Mutations in a nanobody against a bacterial nucleotidyltransferase domain protein

Target, a bacterial nucleotidyltransferase domain protein: MPIAKDKKDYVNKIMDEIVGSMRRIFGDDLRQVILFGSYARGEEEVYSDMDVMVLVNLRDAELCKYNNVLAEVMTDISVKYGVLPAIIDKNYEQFYHWLPVLPFYRNVKNEGIEFYAS

Starting nanobody, numbered sequentially along the chain: QVQLQESGGGLVQPGGSLRLSCAASGRTDDSYRAGWFRQAPGKGREFVASINWIAGVTDYTDSVKGRFTISRDNAKNTMYLQMNNLKPEDTATYYCARRETGGSRNRAEDYEHWGQGTQVTVSS

Structure prediction before any mutation:
């Protein structure tokens, strides 16, 4: 494992590339990109998922059409950096609507590190 | 860089139909949204229709809804605009365009790649 400073720089580099891909794919529909889970807490293990929430101005029915292109991004990142990205895309308004009642969404908001906002 | 070529324009009587084609060549793997814009004399370019290349979701300006249909053929890397029940106010130069990013916004300045235009004239 790299030292803490090197690890933080490594994670930021990967997140910058993920944000770039999300901006290209979703364009003006992209609202937020949030790193959460063990990577956000600094508790990741070698096989930990790199959990990324992507909030967009698209309805859930439309989001399923993006599964293949998102899988390609996750594969490219995994091959290039040796991490296990898990990208979750959700409707922005739905995320904030359910935020007060869903523990998972509260955890993303509370512990997450925001890498993009529009 | 992607290169776009429109075809299918012409002179048609009111109530008639035309089908525009936009063939793309070059580096097309960067284009996530494609659309049609038009420009009448003395006016700016206005949005007509767009299609999301990933999701296939379409959008139309209000004045063409129900009359125009945008579609795509991924195998031919070609986009189409079927124009039915044409009116004199549809007279314009029609441009196909592609943008490198996705998104739902339909401003001309959001599109980076443009064809040369094809003239559509609706007159008796």
């Amino acid at each position: 494992m790299p030292i803490a400073k090197d690890k933080k720089d490594y994670v930021n580099k990967i997140m910058d590339e993920i944000v770039g891909s999300m901006r290209r794919i979703f364009g003006d529909d992209l609202r937020q990109v949030i790193l959460f889970g063990s990577y956000a807490r600094g508790e990741e293990e070698v096989y930990s998922d790199m959990d990324v929430m992507v909030l967009v101005n698209l309805r859930d029915a439309e989001l399923c059409k993006y599964n293949n292109v998102l899988a390609e991004v996750m594969t490219d990142i995994s091959v290039k950096y040796g991490v296990l990205p898990a990208i979750i895309d959700k409707n922005y308004e739905q995320f904030y609507h359910w935020l007060p009642v869903l523990p998972f969404y509260r955890n993303v908001k509370n512990e997450g590190i925001e890498f993009y906002a529009s | 860089q992607v290169q776009l070529q429109e075809s299918g324009g012409g002179l048609v009587q009111p109530g008639g139909s035309l089908r525009l084609s936009c063939a793309a060549s070059g580096r097309t793997d960067d284009s996530y949204r494609a659309g049609w814009f038009r420009q009448a004399p003395g006016k700016g370019r206005e949005f007509v229709a767009s299609i999301n290349w990933i999701a296939g979701v379409t959008d139309y300006t209000d004045s063409v809804k129900g009359r125009f249909t945008i579609s795509r053929d991924n195998a031919k890397n070609t986009m189409y605009l079927q124009m039915n029940n044409l009116k004199p106010e549809d007279t314009a130069t029609y441009y196909c365009a592609r943008r490198e990013t996705g998104g739902s916004r339909n401003r001309a300045e959001d599109y980076e790649h443009w064809g040369q235009g094809t003239q559509v004239t609706v007159s008796s």

All structures and outcomes reported here were predicted by a structural model, and none was verified by measurement.

Candidate 1. G102L, in the binder's CDR3, was predicted to diminish binding sharply. The glycine had formed a backbone-to-backbone hydrogen bond with target R24, whereas the leucine variant could not be placed reliably on the target. Such a close approach of the two backbones may have left no room for a branched side chain. The starting sequence remained the working design.

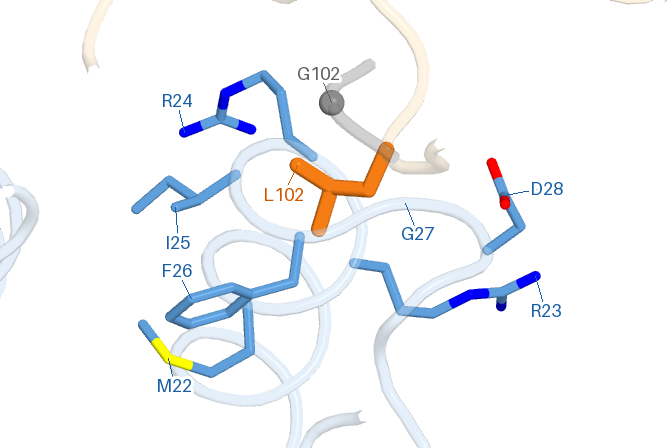
G102L overlaid on the earlier pose near target R24, I25 and F26, with the old side chain in gray, the new one in orange and target residues in blue. In every panel, a dashed line is a polar contact in that particular model; the discussion ignores those that don't recur across predictions.

Candidate 2. With N52I + G102K, computed binding went far down. Binder N52, in CDR2, had hydrogen-bonded to target Y66, which an isoleucine side chain cannot do, and lysine put a long, positive side chain where the binder met target R24. No dependable binding mode emerged, and either mutation could have been responsible.

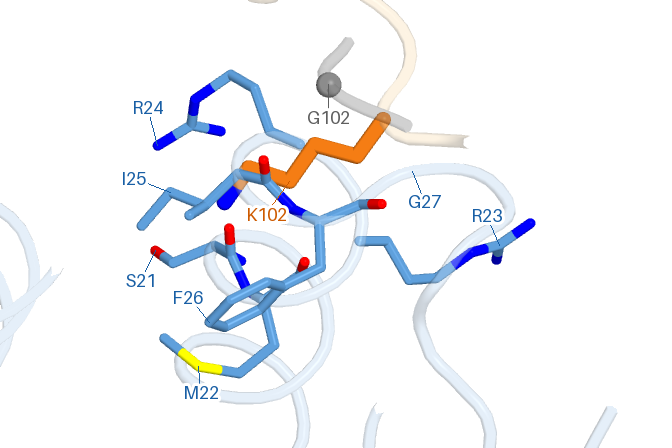
G102K overlaid on the earlier pose, beside target R23, R24, I25 and F26.

Candidate 3. Y32Q + T101W produced a large predicted loss. Binder Y32, in CDR1, had rested against target R24 and I25, and binder T101, in CDR3, against R24. The model found no convincing arrangement for the variant. Removal of the aromatic ring and crowding by tryptophan were both plausible causes, but they were not separated.

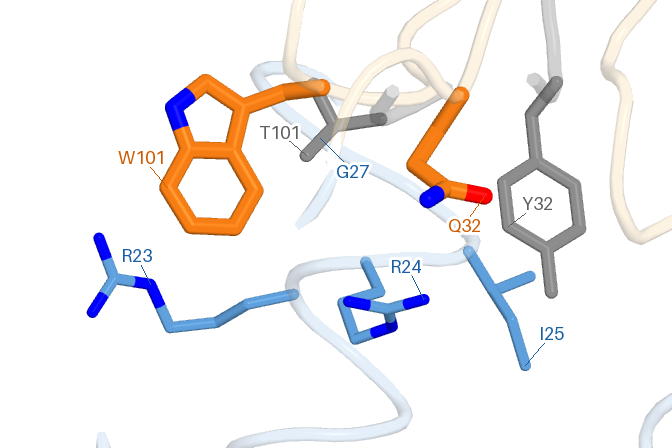
T101W and Y32Q with target R23, R24, I25 and G27.

Candidate 4. R99K + T101D, both in CDR3, came out ahead in the prediction. Binder R99 had formed a salt bridge with target D28, while K99 made no lasting contact. Binder D101 left threonine's contact with target R24 to lie against G27 and D28, hydrogen-bonding to the D28 backbone despite the nearby like charge.

Neighboring contacts also shifted. Binder N52 exchanged its hydrogen bond to target Y66 for one to the I25 backbone, binder I54 moved from Y66 to R24, binder A55 gained contact with V69, and binder Y32 lost I25. The new backbone bonds may have outweighed the lost salt bridge, although neither mutation could be credited alone. Both were carried into the working design.

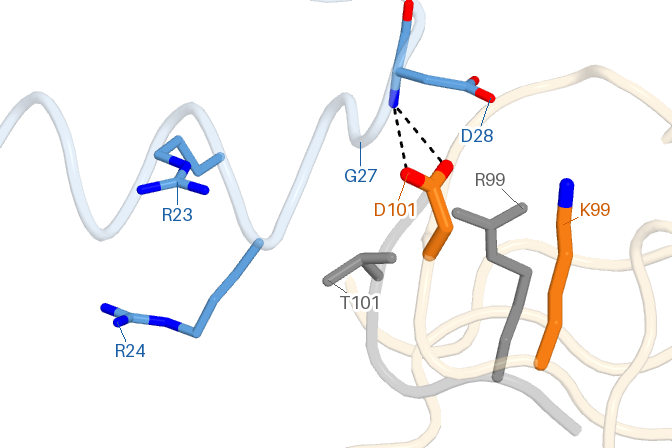
T101D and R99K with target R23, R24, G27 and D28.

Candidate 5. The modelled interaction became much weaker with D101P + G102R, and the variant's position on the target was uncertain. Proline removed the aspartate that had engaged target G27 and D28, and probably constrained the loop. Arginine added bulk where glycine had only grazed target residues 24 to 27. Either change might have disturbed the fit.

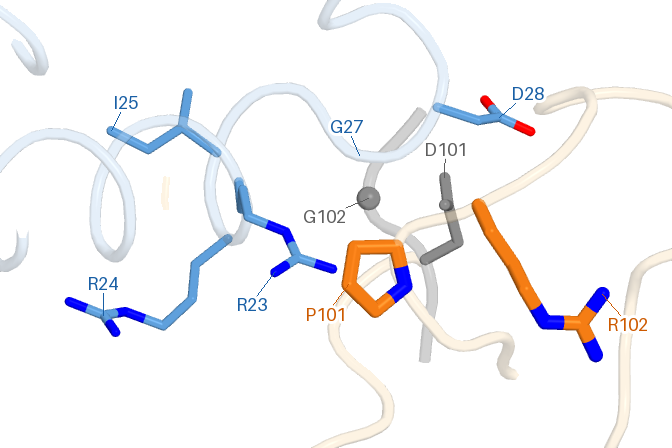
D101P and G102R overlaid on the earlier pose, near target R24, G27 and D28.

Candidate 6. Y32I left computed binding about level. The binder's tyrosine had lain against target R24, and isoleucine made only a glancing contact there. The aromatic ring therefore seemed to contribute little in this design. The mutation was not retained.

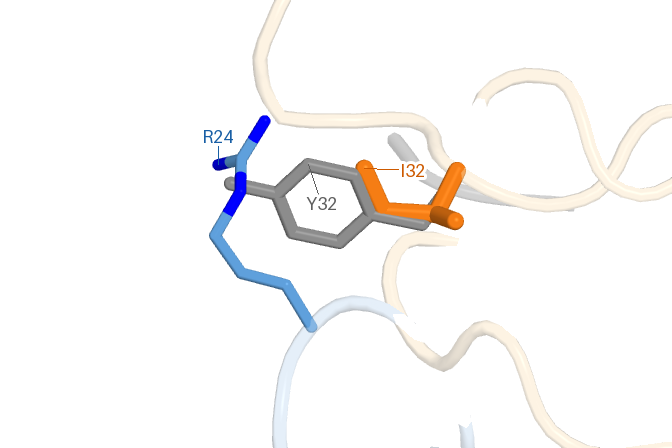
Y32I beside target R24.

Candidate 7. A55L + R105D fell far behind in the prediction. Binder A55, in CDR2, had fitted against Y66 and V69 on a target helix, and binder R105, in CDR3, had by this stage formed a salt bridge with target D28. The variant had no well-defined placement. Leucine may have been too large for the helical surface, or aspartate may have been repelled by D28.

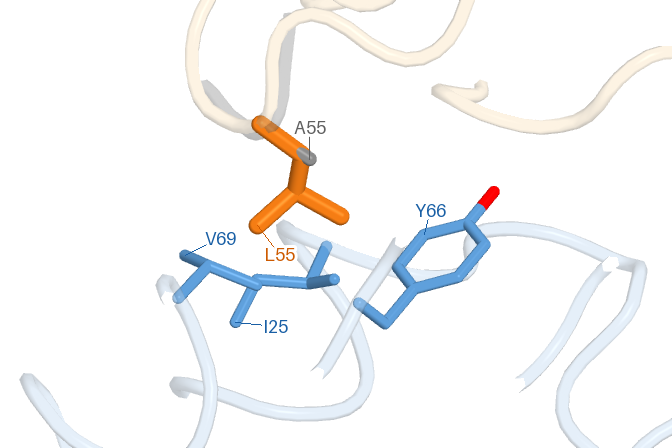
A55L overlaid on the earlier pose, near target I25, Y66 and V69.

Candidate 8. N52S caused a steep predicted loss, and the model could no longer dock the binder with confidence. The asparagine had hydrogen-bonded to the backbone of target I25. Serine is also polar but is shorter, so it probably could not span the same distance. As a single mutation, it pointed to binder N52 as an anchor.

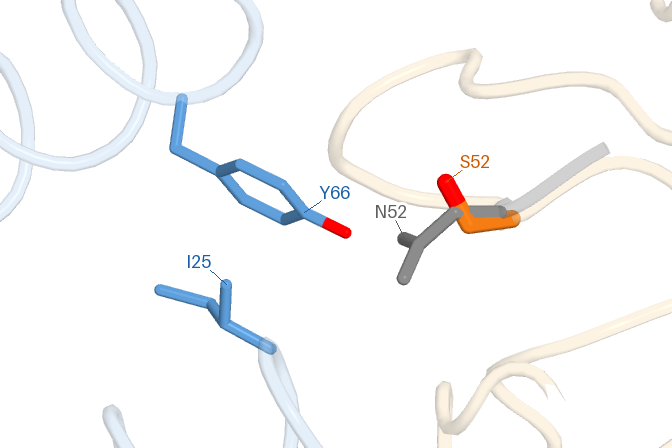
N52S with target I25 and Y66.

Candidate 9. G102A was predicted to boost binding. Like the glycine before it, the binder's alanine only brushed target R24, I25, F26 and G27, so the contacts did not explain the gain. A methyl group may have steadied the CDR3 backbone while fitting a space too tight for larger side chains. A102 joined the working design.

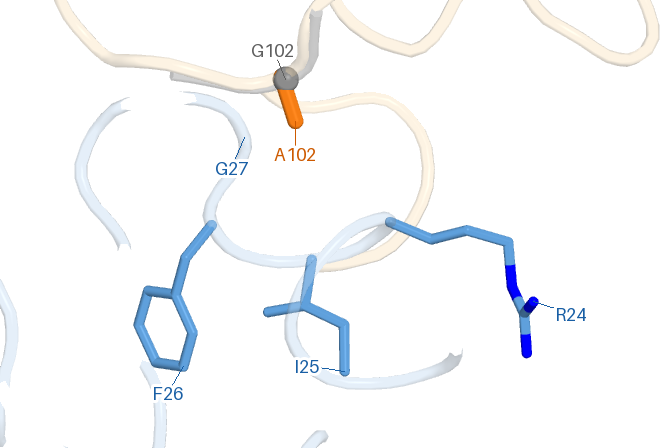
G102A beside target R24, I25, F26 and G27.

Candidate 10. Computed binding dropped heavily with S104N, in CDR3. The binder's serine had hydrogen-bonded to target D29 through both its backbone and its side chain. Asparagine kept neither bond, and its backbone bonded to target D28 instead. The longer amide apparently could not reproduce the geometry of a short hydroxyl meeting a carboxylate.

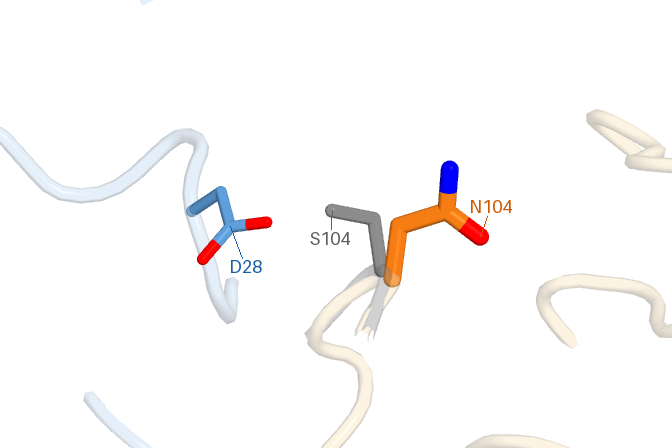
S104N near target D28, with the previous binder overlaid on the new pose.

Candidate 11. For D101N + G103Y, the modelled interaction was far weaker, and the binder sat differently on the target. Binder N101 lost aspartate's contacts with target G27 and D28 and only skimmed R24. Binder G103 had lightly touched target residues 26 to 29, whereas tyrosine lay against G27 and D28 and hydrogen-bonded to R23. These new contacts evidently did not compensate, though the loss could not be assigned to one mutation.

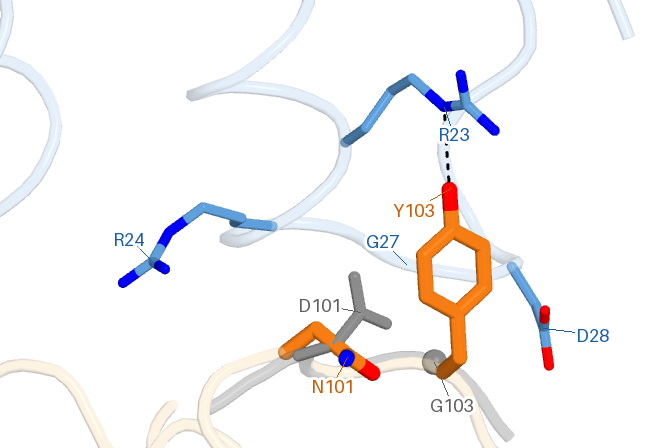
G103Y and D101N near target R23, R24, G27 and D28, with the previous binder overlaid on the new pose.

Candidate 12. A102D was predicted to diminish binding greatly. Alanine had sat lightly against target residues 24 to 27, but the aspartate variant yielded no trustworthy complex. Since leucine, lysine and arginine had also appeared here only in candidates with large predicted losses, limited space seemed a better common explanation than charge.

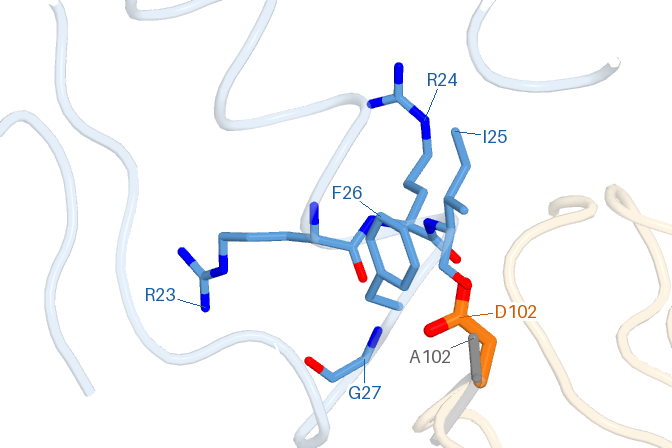
A102D overlaid on the earlier pose, beside target R24, I25, F26 and G27.

Candidate 13. S104A came out far behind in the prediction, with the binder's placement unresolved. Alanine differs from serine only in lacking the hydroxyl, which had hydrogen-bonded to target D29. Together with S104N, this suggested that the position needed both a small side chain and a hydrogen-bond donor.

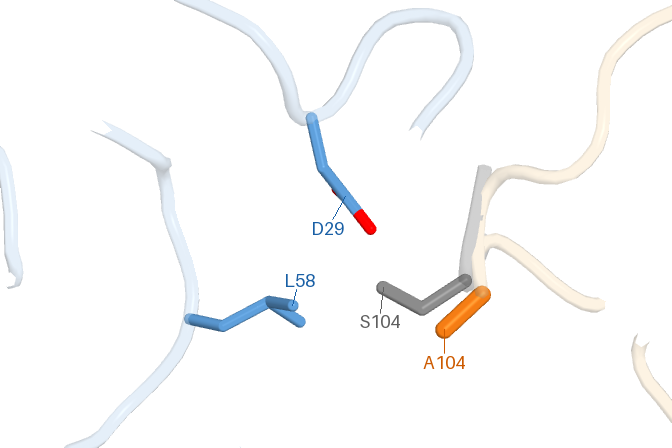
S104A overlaid on the earlier pose, near target D29 and L58.

Candidate 14. V57E + S104G gave a large predicted loss. Binder V57, in CDR2, had lain against target K65 and Y66. Glutamate kept those contacts and hydrogen-bonded to Y66, but brought its negative charge close to target E62. Binder G104 retained the backbone bond to target D29 and lost the side-chain bond.

Elsewhere, binder N52 gained a hydrogen bond to target Y66 and binder I54 gained contacts with I25 and V69, while binder A55 lost V69. The missing hydroxyl was consistent with the other results at position 104, but repulsion from E62 could also have contributed.

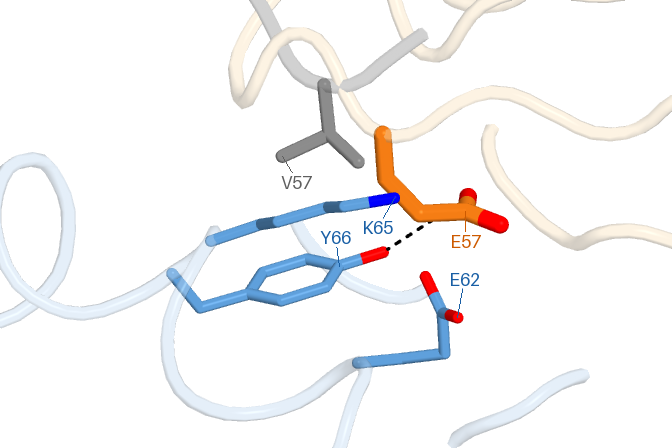
V57E with target E62, K65 and Y66.

Candidate 15. The modelled interaction grew stronger with S31G, in CDR1. The binder's serine had made no persistent contact, and glycine came only marginally within reach of target R24. Binder Y32 no longer rested on R24, and binder R105 lost its salt bridge with target D28. The contacts thus did not account for the gain, although glycine may have let CDR1 adopt a more favorable shape. G31 was added to the working design.

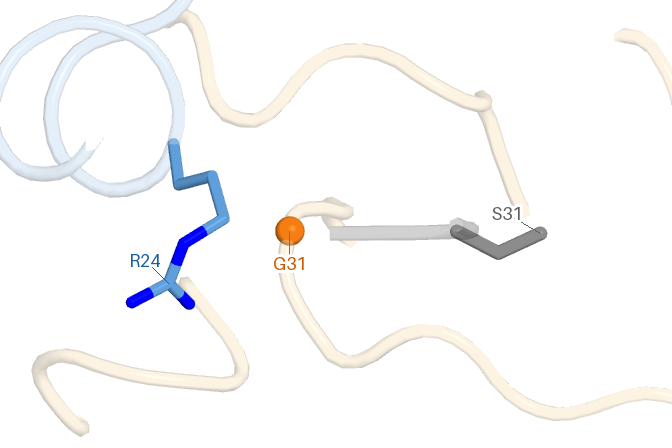
S31G near target R24, with the previous binder overlaid on the new pose.

Candidate 16. G103N made no appreciable difference to computed binding. The binder's glycine had skirted target residues 26 to 29, whereas asparagine settled against D28, and the salt bridge from binder R105 to D28 returned. The position thus tolerated a modest side chain, but the added contacts brought no predicted benefit, and G103 was kept.

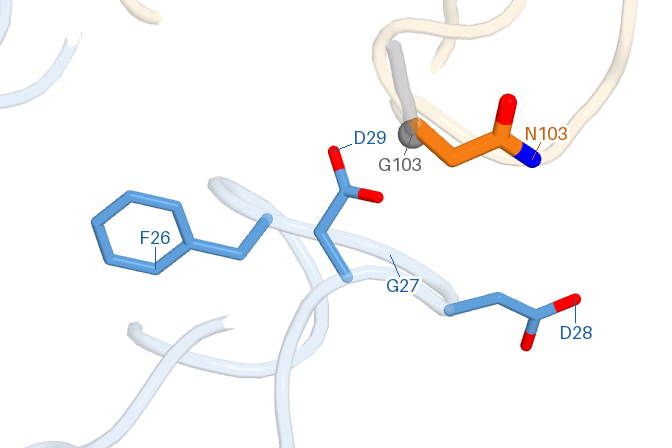
G103N beside target F26, G27, D28 and D29.

Candidate 17. With T58S, in CDR2, predicted binding was essentially unchanged. Threonine and serine each made only faint contact with target K65, suggesting that the methyl group mattered little at this edge of the interface. The working design kept T58.

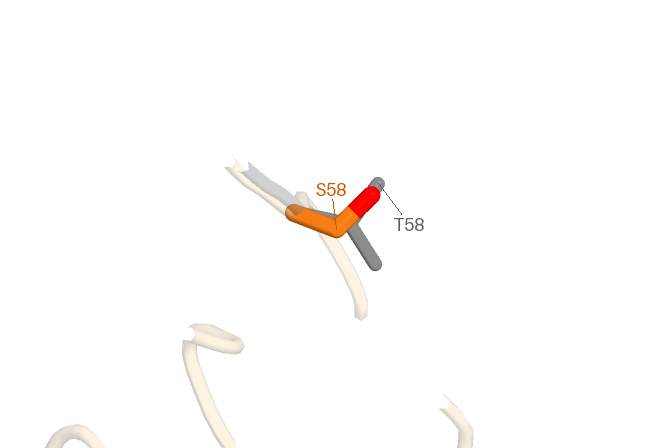
T58S, with no target residue close enough to be drawn.

Candidate 18. D30L + R33G, both in CDR1, sent computed binding far down. Binder D30 had formed a salt bridge with target R24, and binder R33 had just reached target Y66. Neither replacement held a contact, and binder I54 also lost its contact with R24. Loss of the charge pair was a plausible cause, but an effect of glycine on the loop could not be excluded.

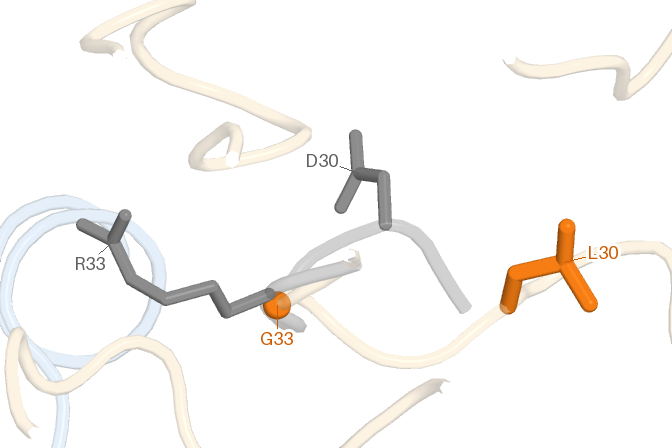
D30L and R33G, with the previous binder overlaid on the new pose and no target residue close enough to be drawn.

Candidate 15 was the best design overall, carrying S31G + R99K + T101D + G102A. It came out far ahead of the starting nanobody in the prediction, and its interface was modelled with confidence.

Final sequence: QVQLQESGGGLVQPGGSLRLSCAASGRTDDGYRAGWFRQAPGKGREFVASINWIAGVTDYTDSVKGRFTISRDNAKNTMYLQMNNLKPEDTATYYCARKEDAGSRNRAEDYEHWGQGTQVTVSS

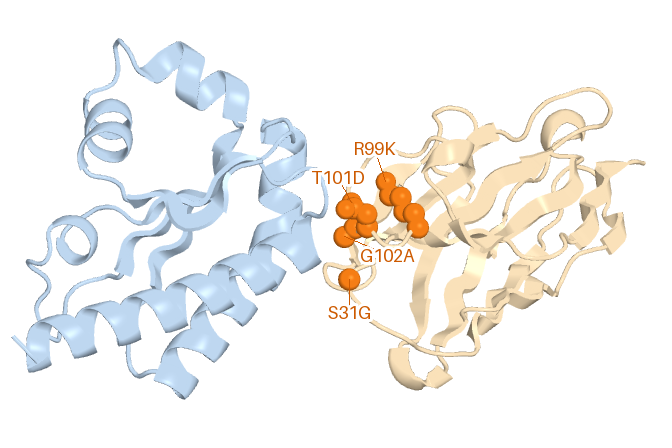
The whole final complex, with the target in pale blue, the binder in pale orange and side chains that differ from the start as orange spheres.

The predictions favored a binder that followed the target's helix end and loop from R24 to D29 with short side chains and hydrogen bonds. The clearest requirements were at binder positions 52, 102 and 104: asparagine to reach the target I25 backbone, nothing larger than alanine beside target residues 24 to 27, and a serine hydroxyl for target D29. Binder D30, paired with target R24, and binder D101, bonded to the target D28 backbone, also carried the interface, although both were tested only alongside other mutations. Compact nonpolar side chains completed it, with binder I54 on target R24, A55 on Y66 and V69, and V57 on K65 and Y66.

Glycine was favored over serine at binder position 31, while Y32I, G103N and T58S were tolerated without benefit. The predictions argued against bulk at binder position 102, shortening N52 and replacing S104. Less certainly, they disfavored large side chains at binder positions 55, 101 and 103, and acidic ones at 57 and 105, near target E62 and D28.